# Designing an antibody Fv against a YdaS family helix-turn-helix protein

How do you cover a greasy patch while satisfying the charged and polar groups beside it? That was the problem posed by this YdaS family helix-turn-helix protein from Thioalkalivibrio, whose site mixed hydrophobic helical surface with carboxylates, glutamine, arginines and a proline-rich tail.

Target sequence: MFISDRMDAITYALKKTDGSAALARKLGMSRQRVDNWRRRGAIPEGRVIEVAQAIDCDPVELYQRNRPPQAPPDAQAPRAQA

Starting Fv: VH: EVQLQQSGAELVKPGASVKLSCTASGFTIYEYPMHWVKQRPEKGLEWIGRILPPLGVIKYDPKFQDKATITADTSSNTAYLQLSSLTSEDTAVYYCAGDVDLILLYWGQGTTLTVSS VL: DIQMTQSPASLSASVGETVTITCRASGNIENRLAWYQQKQGKSPQLLVYNANNLADGVPSRFSGSGSGTQYSLKINSLQPEDFGSYYCQHSFNLPWTFGGGTKLEIK

The predicted pose of the binder on its target:
């Protein structure tokens, strides 16, 4: 439903800061660490609030962008329960 | 099937406080934000705020900053809305709504709060 | 804060007619707009998300359109179950705000 065209959190953060070097400076860390996040396709969960503050983004939005693409959870129990 | 089951109707006096609850099944508030929405017939729908428990992040519309307190208990999958210093302006139906990718996809049945002398 | 101006506030129509409801945002909301239906005595239900995507189970006679600050909900060939209230809502920034609503009544 909401998955296929959504920009992930690290790509979004890099776009808001004009790249890995700029984001790394705002966070006080090495560019290589930020590049590792880019290669993984995710910001470490413990860093989401800090990154959201650095890019002036709603941390809830950044958190949701950082989740793997997938359908919303379903209320039904596992399909084998029938 | 996702269900958001809200607590029952409340009749309270001005100046009191009330705590409304919203229990989710099939939807975990640990993974997705829970929002609160106020509805009065003459004012339509008003966003109060939301909570995302894993980040410990709570945000309010400034109009509700000193009126509402949103909390959550992830072990019972329940969100709460506490309203303080109640006045007649707080008489409304209050909804909880589950947020998936910034969309209010799941709604509770609403709780009617009546503030009357 | 971004304000949503929804029009009309009320609308009378007959079964089989086509109606359009509009929302104007006070600033660009980049298609972060949802439409909700609320039947009398019930909670709101999502119809459209991200301006033009139908939620699961919503009949194809509903369609959303628009961009920037101007958005519309169109209902083709009204059915008896379509009468009720409709709200737009933006999720572009905080606070989230709703339009004032449109009450759609049977003529």
């Amino acid at each position: 439903m909401f998955i296929s065209d959504r920009m992930d959190a690290i790509t979004y953060a890099l776009k808001k800061t004009d790249g890995s070097a700029a984001l790394a400076r705002k966070l006080g860390m090495s560019r290589q660490r930020v590049d590792n996040w880019r290669r993984r396709g995710a910001i470490p969960e413990g860093r989401v609030i800090e990154v959201a503050q650095a890019i002036d983004c709603d941390p809830v939005e950044l958190y949701q962008r950082n989740r793997p693409p997938q359908a919303p959870p379903d209320a039904q129990a596992p399909r084998a329960q029938a | 099937e996702v269900q958001l089951q809200q607590s029952g109707a409340e009749l309270v006096k001005p100046g009191a406080s009330v705590k409304l609850s919203c229990t989710a099944s099939g939807f975990t508030i640990y993974e997705y934000p829970m929002h609160w929405v106020k509805q009065r017939p003459e004012k339509g729908l008003e966003w109060i705020g939301r909570i995302l428990p894993p980040l410990g992040v709570i945000k309010y519309d400034p109009k509700f900053q000193d009126k509402a307190t949103i909390t959550a208990d992830t072990s019972s999958n329940t969100a709460y809305l506490q309203l303080s210093s109640l006045t007649s302006e707080d008489t409304a139906v209050y909804y909880c709504a589950g947020d998936v990718d910034l969309i209010l996809l799941y709604w509770g049945q609403g709780t009617t709060l009546t503030v009357s002398s | 804060d971004i304000q949503m101006t929804q029009s009309p506030a009320s609308l009378s129509a007959s079964v089989g007619e086509t109606v359009t409801i509009t929302c104007r945002a006070s600033g660009n909301i980049e298609n972060r707009l949802a439409w909700y239906q609320q039947k009398q005595g019930k909670s709101p239900q999502l119809l459209v998300y991200n301006a033009n995507n139908l939620a699961d189970g919503v009949p194809s006679r509903f369609s959303g359109s628009g961009s920037g600050t101007q958005y519309s909900l169109k209902i083709n060939s009204l059915q008896p179950e379509d009468f009720g209230s409709y709200y737009c809502q933006h999720s572009f920034n905080l606070p989230w705000t709703f339009g004032g609503g449109t009450k759609l009544e049977i003529k």

All structures and binding changes here were computed, not measured. Numbering is sequential along each chain. Binder residues are marked VH or VL, and unmarked residues belong to the target.

## 1. VH Leu55 to Tyr, VH Asp101 to Glu, VL Tyr49 to Glu

VH Leu55 lay against Ile49, Pro59 and Tyr63, the VH Asp101 backbone hydrogen-bonded to Gln64, and VL Tyr49 covered Met1 and Phe2. Predicted binding was much weaker than for the starting Fv. No reliable pose emerged, so crowding or a misplaced charge could only be suspected.

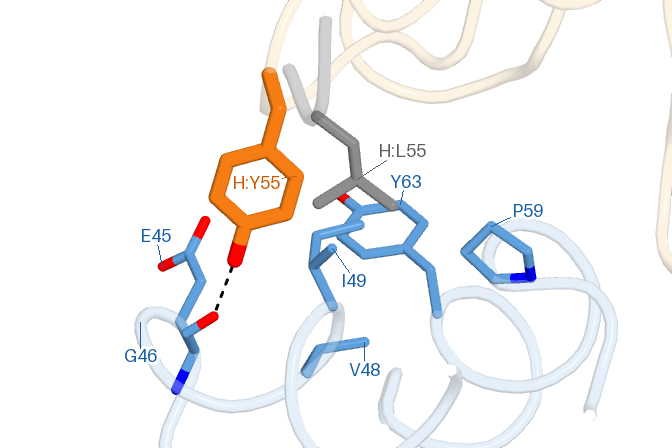
VH Leu55 to Tyr near Ile49, Pro59 and Tyr63, with the old side chain gray, the new one orange and target residues blue. Only one of the repeated predictions is pictured each time, with dashes for its possible hydrogen bonds; a bond that most other predictions lack is treated as absent in the text.

## 2. VH Arg50 to Asp

VH Arg50 formed a salt bridge with Asp58 and leaned on Val60. The variant came out far behind in the prediction and could not be placed confidently. Reversing the charge probably turned attraction to Asp58 into repulsion.

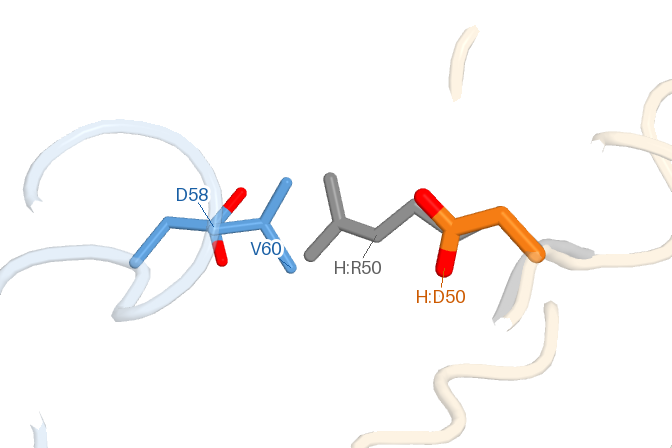
VH Arg50 to Asp beside Asp58 and Val60, with the variant laid onto the earlier pose.

## 3. VH Pro33 to Ser, VH Arg50 to Asn, VH Pro54 to Ile

VH Pro33 touched Val60 and Gln64, VH Arg50 paired with Asp58, and VH Pro54 met Tyr63. The modelled interaction got weaker. In a shifted pose, the isoleucine kept Tyr63 and VL Leu94 reached Asp58, but the serine and asparagine only grazed the target. Losing the salt bridge and the VH Asp99 hydrogen bond to Gln64 probably contributed.

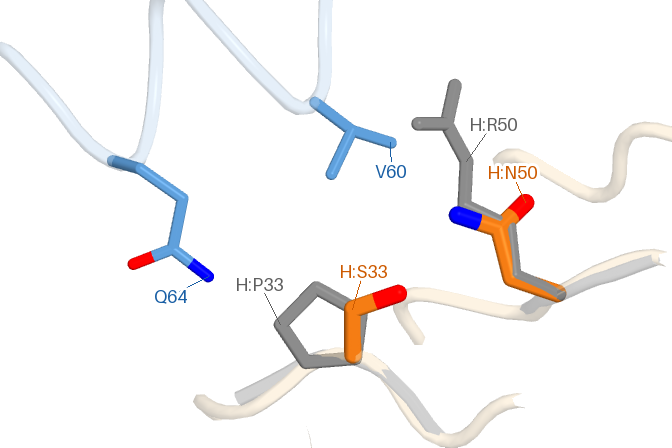
VH Pro33 to Ser and VH Arg50 to Asn near Val60 and Gln64, with the old binder laid onto the new pose.

## 4. VH Leu102 to Gln

VH Leu102 rested against Glu61. Predicted binding was stronger, and this variant became the running best. Glutamine kept that contact, and its backbone took over the hydrogen bond to Gln64 from VH Asp101. An amide likely suited the neighbouring carboxylate better than a hydrocarbon did.

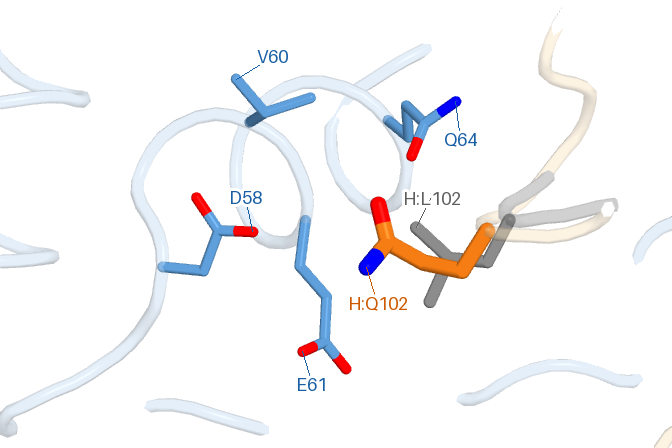
VH Leu102 to Gln among Asp58, Val60, Glu61 and Gln64.

## 5. VL Phe92 to Arg

VL Phe92 had no lasting target contact. Predicted binding was about the same, and the mutation was dropped. Arginine found no partner either, although the pose moved and VH Gln102 lost its bond to Gln64.

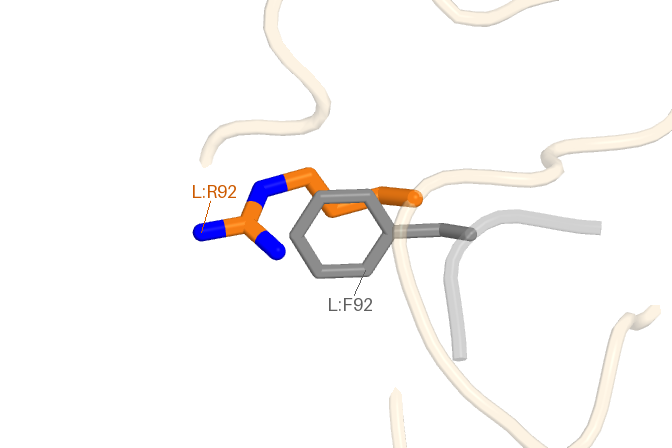
VL Phe92 to Arg, with no target residue close enough to draw.

## 6. VH Leu105 to Ile

VH Leu105 touched Phe2. The variant came out level with the running best and was not kept. The pose shifted and isoleucine made no persistent contact, suggesting that this packing was dispensable.

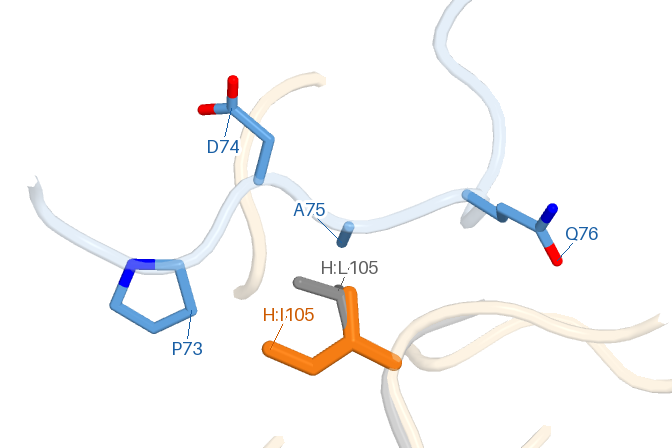
VH Leu105 to Ile near Pro73 through Gln76, with the old binder laid onto the new pose.

## 7. VH Asp99 to Leu, VH Gln102 to Lys, VL Arg32 to Asn

Both VH residues hydrogen-bonded to Gln64, while VL Arg32 formed a salt bridge with Glu61. Together, the mutations were predicted to destabilize the complex greatly. No trustworthy pose resulted, but removing several polar partners was a plausible cause.

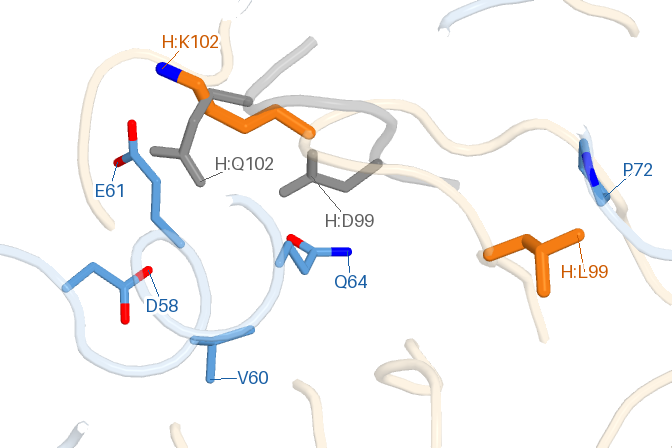
VH Gln102 to Lys and VH Asp99 to Leu near Val60, Glu61 and Gln64.

## 8. VH Gly26 to Ser, VH Asp99 to Arg, VH Val100 to Pro

VH Gly26 brushed Pro73, VH Asp99 bonded to Gln64, and VH Val100 grazed Phe2 and Gln64. This was a far poorer predicted binder, with an uncertain pose. Arginine may have disrupted the hydrogen bond, or proline may have distorted CDR-H3.

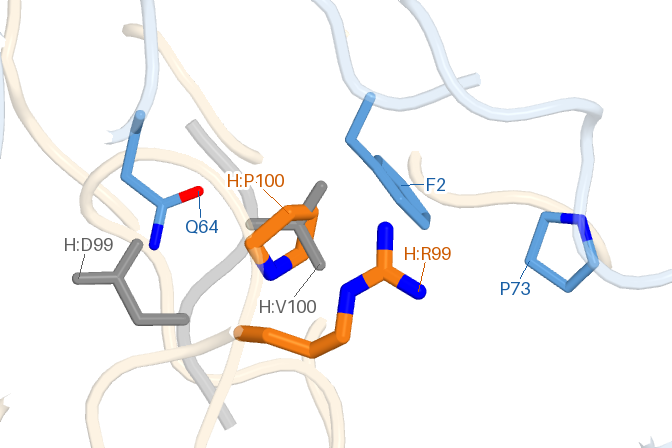
VH Val100 to Pro and VH Asp99 to Arg near Phe2, Gln64 and Pro73.

## 9. VH Tyr30 to Phe

VH Tyr30 only skimmed Tyr63. Predicted binding hardly changed, so tyrosine stayed. Phenylalanine made the same glancing contact, implying that the hydroxyl added little.

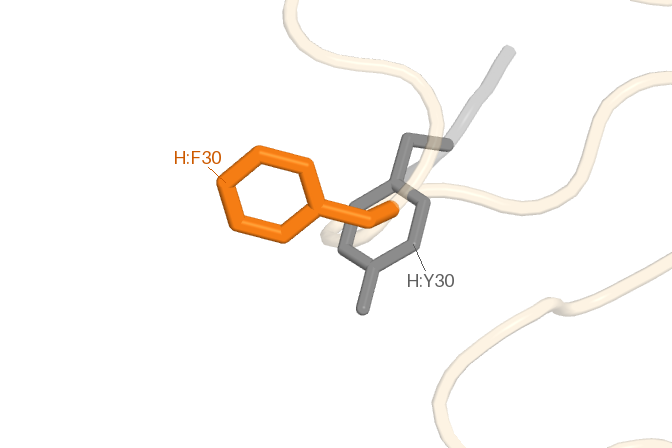
VH Tyr30 to Phe, with no target residue within drawing range.

## 10. VH Gly26 to Glu, VH Asp99 to Ser, VL Leu94 to Phe

VH Gly26 lightly touched Pro73, VH Asp99 bonded to Gln64, and VL Leu94 had no regular partner. The modelled interaction got much weaker. In the altered pose, phenylalanine reached Asp58, glutamate held no contact, and serine merely brushed Gln64. VH Gln102 also lost its bond there, so leaving Gln64 unsatisfied was a likely cost.

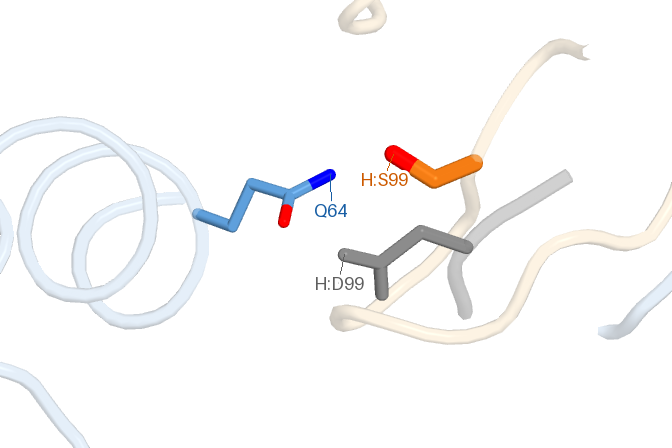
VH Asp99 to Ser beside Gln64.

## 11. VL Tyr49 to Asp

Framework residue VL Tyr49 lay against Phe2. The variant fell behind in the prediction. Aspartate lost that contact as the pose moved, although VH Phe27 picked up Pro73. A short carboxylate was presumably a poor substitute for a ring against this nonpolar surface.

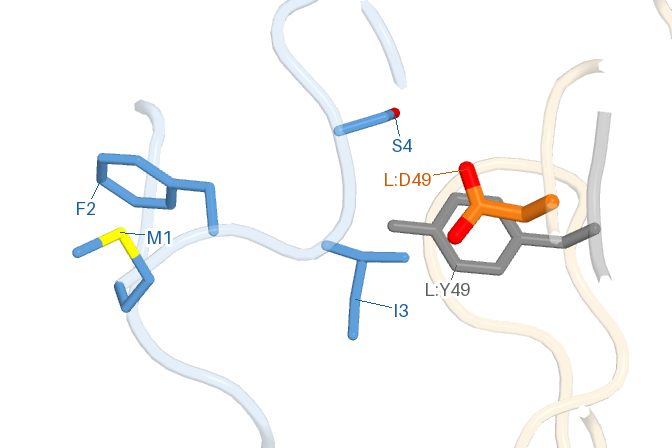
VL Tyr49 to Asp near Met1, Phe2, Ile3 and Ser4.

## 12. VH Tyr32 to Asn, VH Pro54 to Val, VH Asp101 to Asn

VH Tyr32 lay against Arg67 and hydrogen-bonded to it, VH Pro54 touched Tyr63, and VH Asp101 now had a salt bridge with Arg6. The variant came out ahead in the prediction, and all three mutations joined the running best.

The pose shifted, with VH Asn32 still bonding to Arg67, VH Val54 keeping Tyr63, and VH Asn101 touching and hydrogen-bonding to Arg6. VL Tyr49 gained Ile3. The Fv may have seated better overall, but no single mutation could be credited.

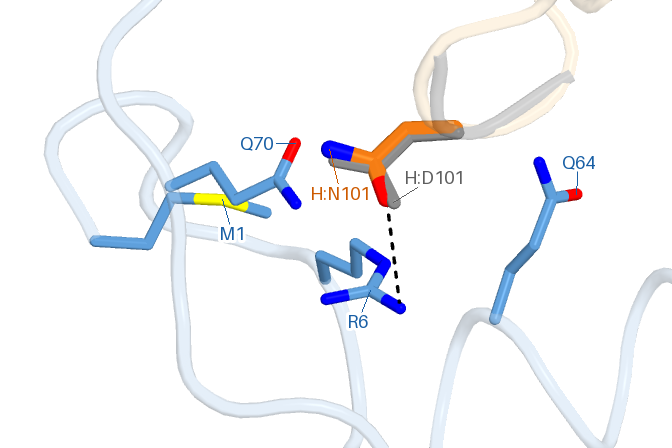
VH Asp101 to Asn near Arg6, Gln64 and Gln70, with the old binder laid onto the new pose.

## 13. VH Glu31 to Asp, VH Leu105 to Ala, VL Asn93 to Thr

The VH Glu31 backbone bonded to Arg67, VH Leu105 now touched Pro73, and VL Asn93 lacked a stable contact. Predicted binding stayed similar, and none was retained. Those contacts persisted, while aspartate added an Arg67 salt bridge and packing against Tyr63. The contacts did not explain the lack of gain.

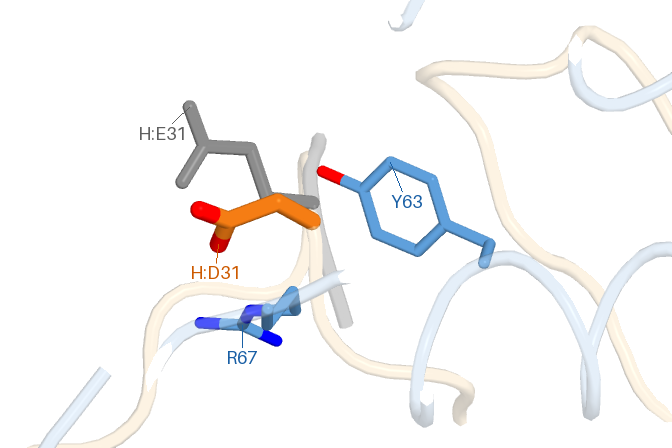
VH Glu31 to Asp beside Tyr63 and Arg67.

## 14. VH Leu55 to Phe

VH Leu55 nestled against Ile49, Pro59 and Tyr63. The mutation was predicted to destabilize the complex. Phenylalanine traded Pro59 for Val48, the pose moved, and the VH Glu31 backbone gained a bond to Tyr63. The patch probably fitted leucine better than a bulky ring, consistent with the tyrosine in variant 1.

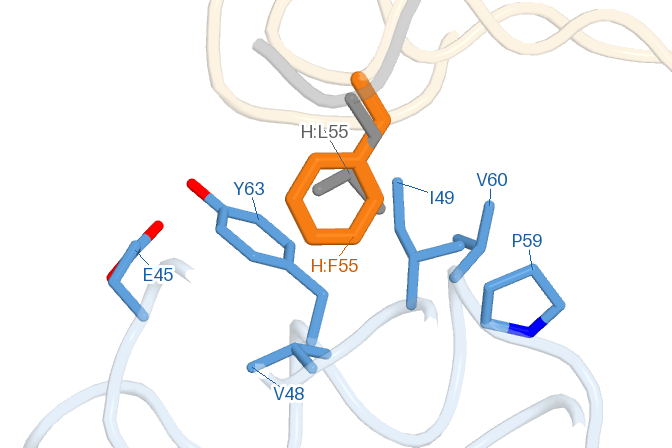
VH Leu55 to Phe among Val48, Ile49, Pro59 and Tyr63.

## 15. VL Asn93 to Thr

VL Asn93 made no sustained target contact. The modelled interaction was essentially unchanged, and the running best stood. Threonine likewise found no partner, which probably explained the tolerance. Elsewhere, VH Ile103 gained Phe2 while VL Tyr49 lost Ile3.

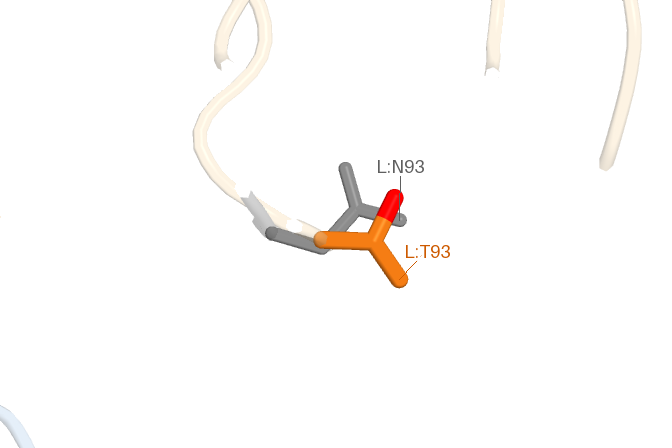
VL Asn93 to Thr, with no target residue near enough to show.

## 16. VH Leu52 to Val, VH Val54 to Asp, VH Leu55 to Ile

All three touched Tyr63, with VH Leu52 also covering Val60 and VH Leu55 covering Ile49 and Pro59. Predicted binding was far weaker, with no dependable pose. Putting a charge into this hydrophobic cluster while reshaping its neighbours may have spoiled the fit.

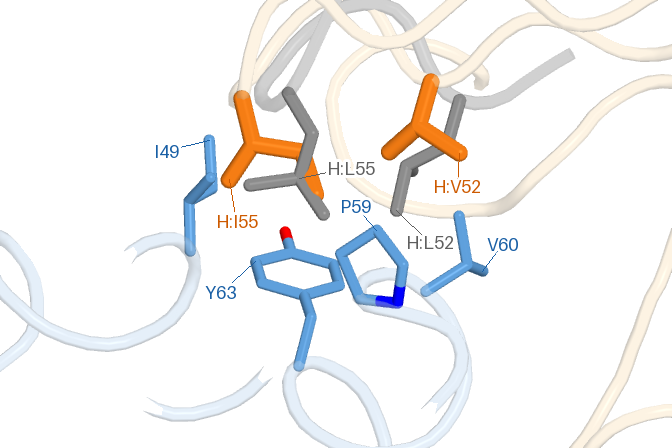
VH Leu55 to Ile and VH Leu52 to Val near Ile49, Pro59, Val60 and Tyr63.

## 17. VH Val54 to Phe, VH Tyr106 to Leu, VL Arg32 to Tyr

VH Val54 met Tyr63, VH Tyr106 grazed Ala77, and VL Arg32 paired with Glu61 near the like-charged Arg65. The result was a much poorer predicted binder. In a shifted pose, phenylalanine added Glu45, leucine brushed Pro73, and tyrosine hydrogen-bonded to Arg65. Losing the Glu61 salt bridge and the VH Gln102 bond to Gln64 probably outweighed the new contacts.

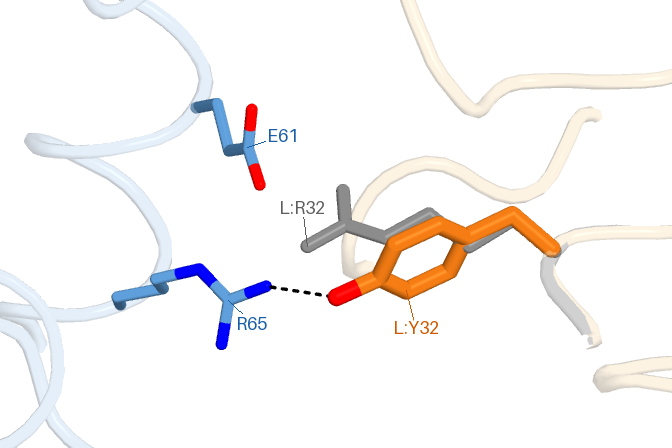
VL Arg32 to Tyr beside Glu61 and Arg65, with the old binder laid onto the new pose.

## The best design and what the predictions favored

Variant 12 was the best overall, with far stronger predicted binding than the start. It carried VH Tyr32 to Asn, VH Pro54 to Val, VH Asp101 to Asn and VH Leu102 to Gln.

Final Fv: VH: EVQLQQSGAELVKPGASVKLSCTASGFTIYENPMHWVKQRPEKGLEWIGRILPVLGVIKYDPKFQDKATITADTSSNTAYLQLSSLTSEDTAVYYCAGDVNQILLYWGQGTTLTVSS VL: DIQMTQSPASLSASVGETVTITCRASGNIENRLAWYQQKQGKSPQLLVYNANNLADGVPSRFSGSGSGTQYSLKINSLQPEDFGSYYCQHSFNLPWTFGGGTKLEIK

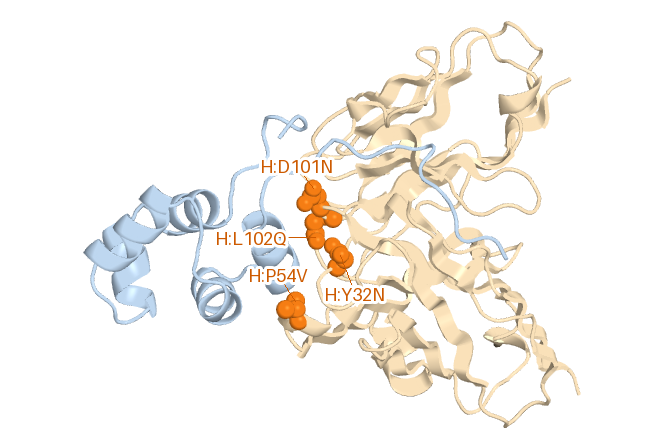
The final complex, with the target pale blue, the binder pale orange and the mutated side chains as orange spheres.

The predictions favored moderately sized aliphatic side chains at VH Pro33, VH Leu52, VH Val54 and VH Leu55, covering Ile49, Pro59, Val60 and Tyr63. Around that patch, they favored positive partners for the carboxylates: VH Arg50 for Asp58 and VL Arg32 for Glu61. The preferred design also offered hydrogen bonds to Gln64 from VH Asp99 and VH Gln102, amides to Arg67 and Arg6 from VH Asn32 and VH Asn101, and the VL Tyr49 ring to the target's N-terminus.

Single mutations argued against an acid replacing VH Arg50 or VL Tyr49, and against a ring replacing VH Leu55. Every variant lacking VH Asp99 or VL Arg32 was predicted to bind far more weakly, though each carried other mutations too. Changes at VH Tyr30, VH Leu105, VL Phe92 and VL Asn93 made little predicted difference.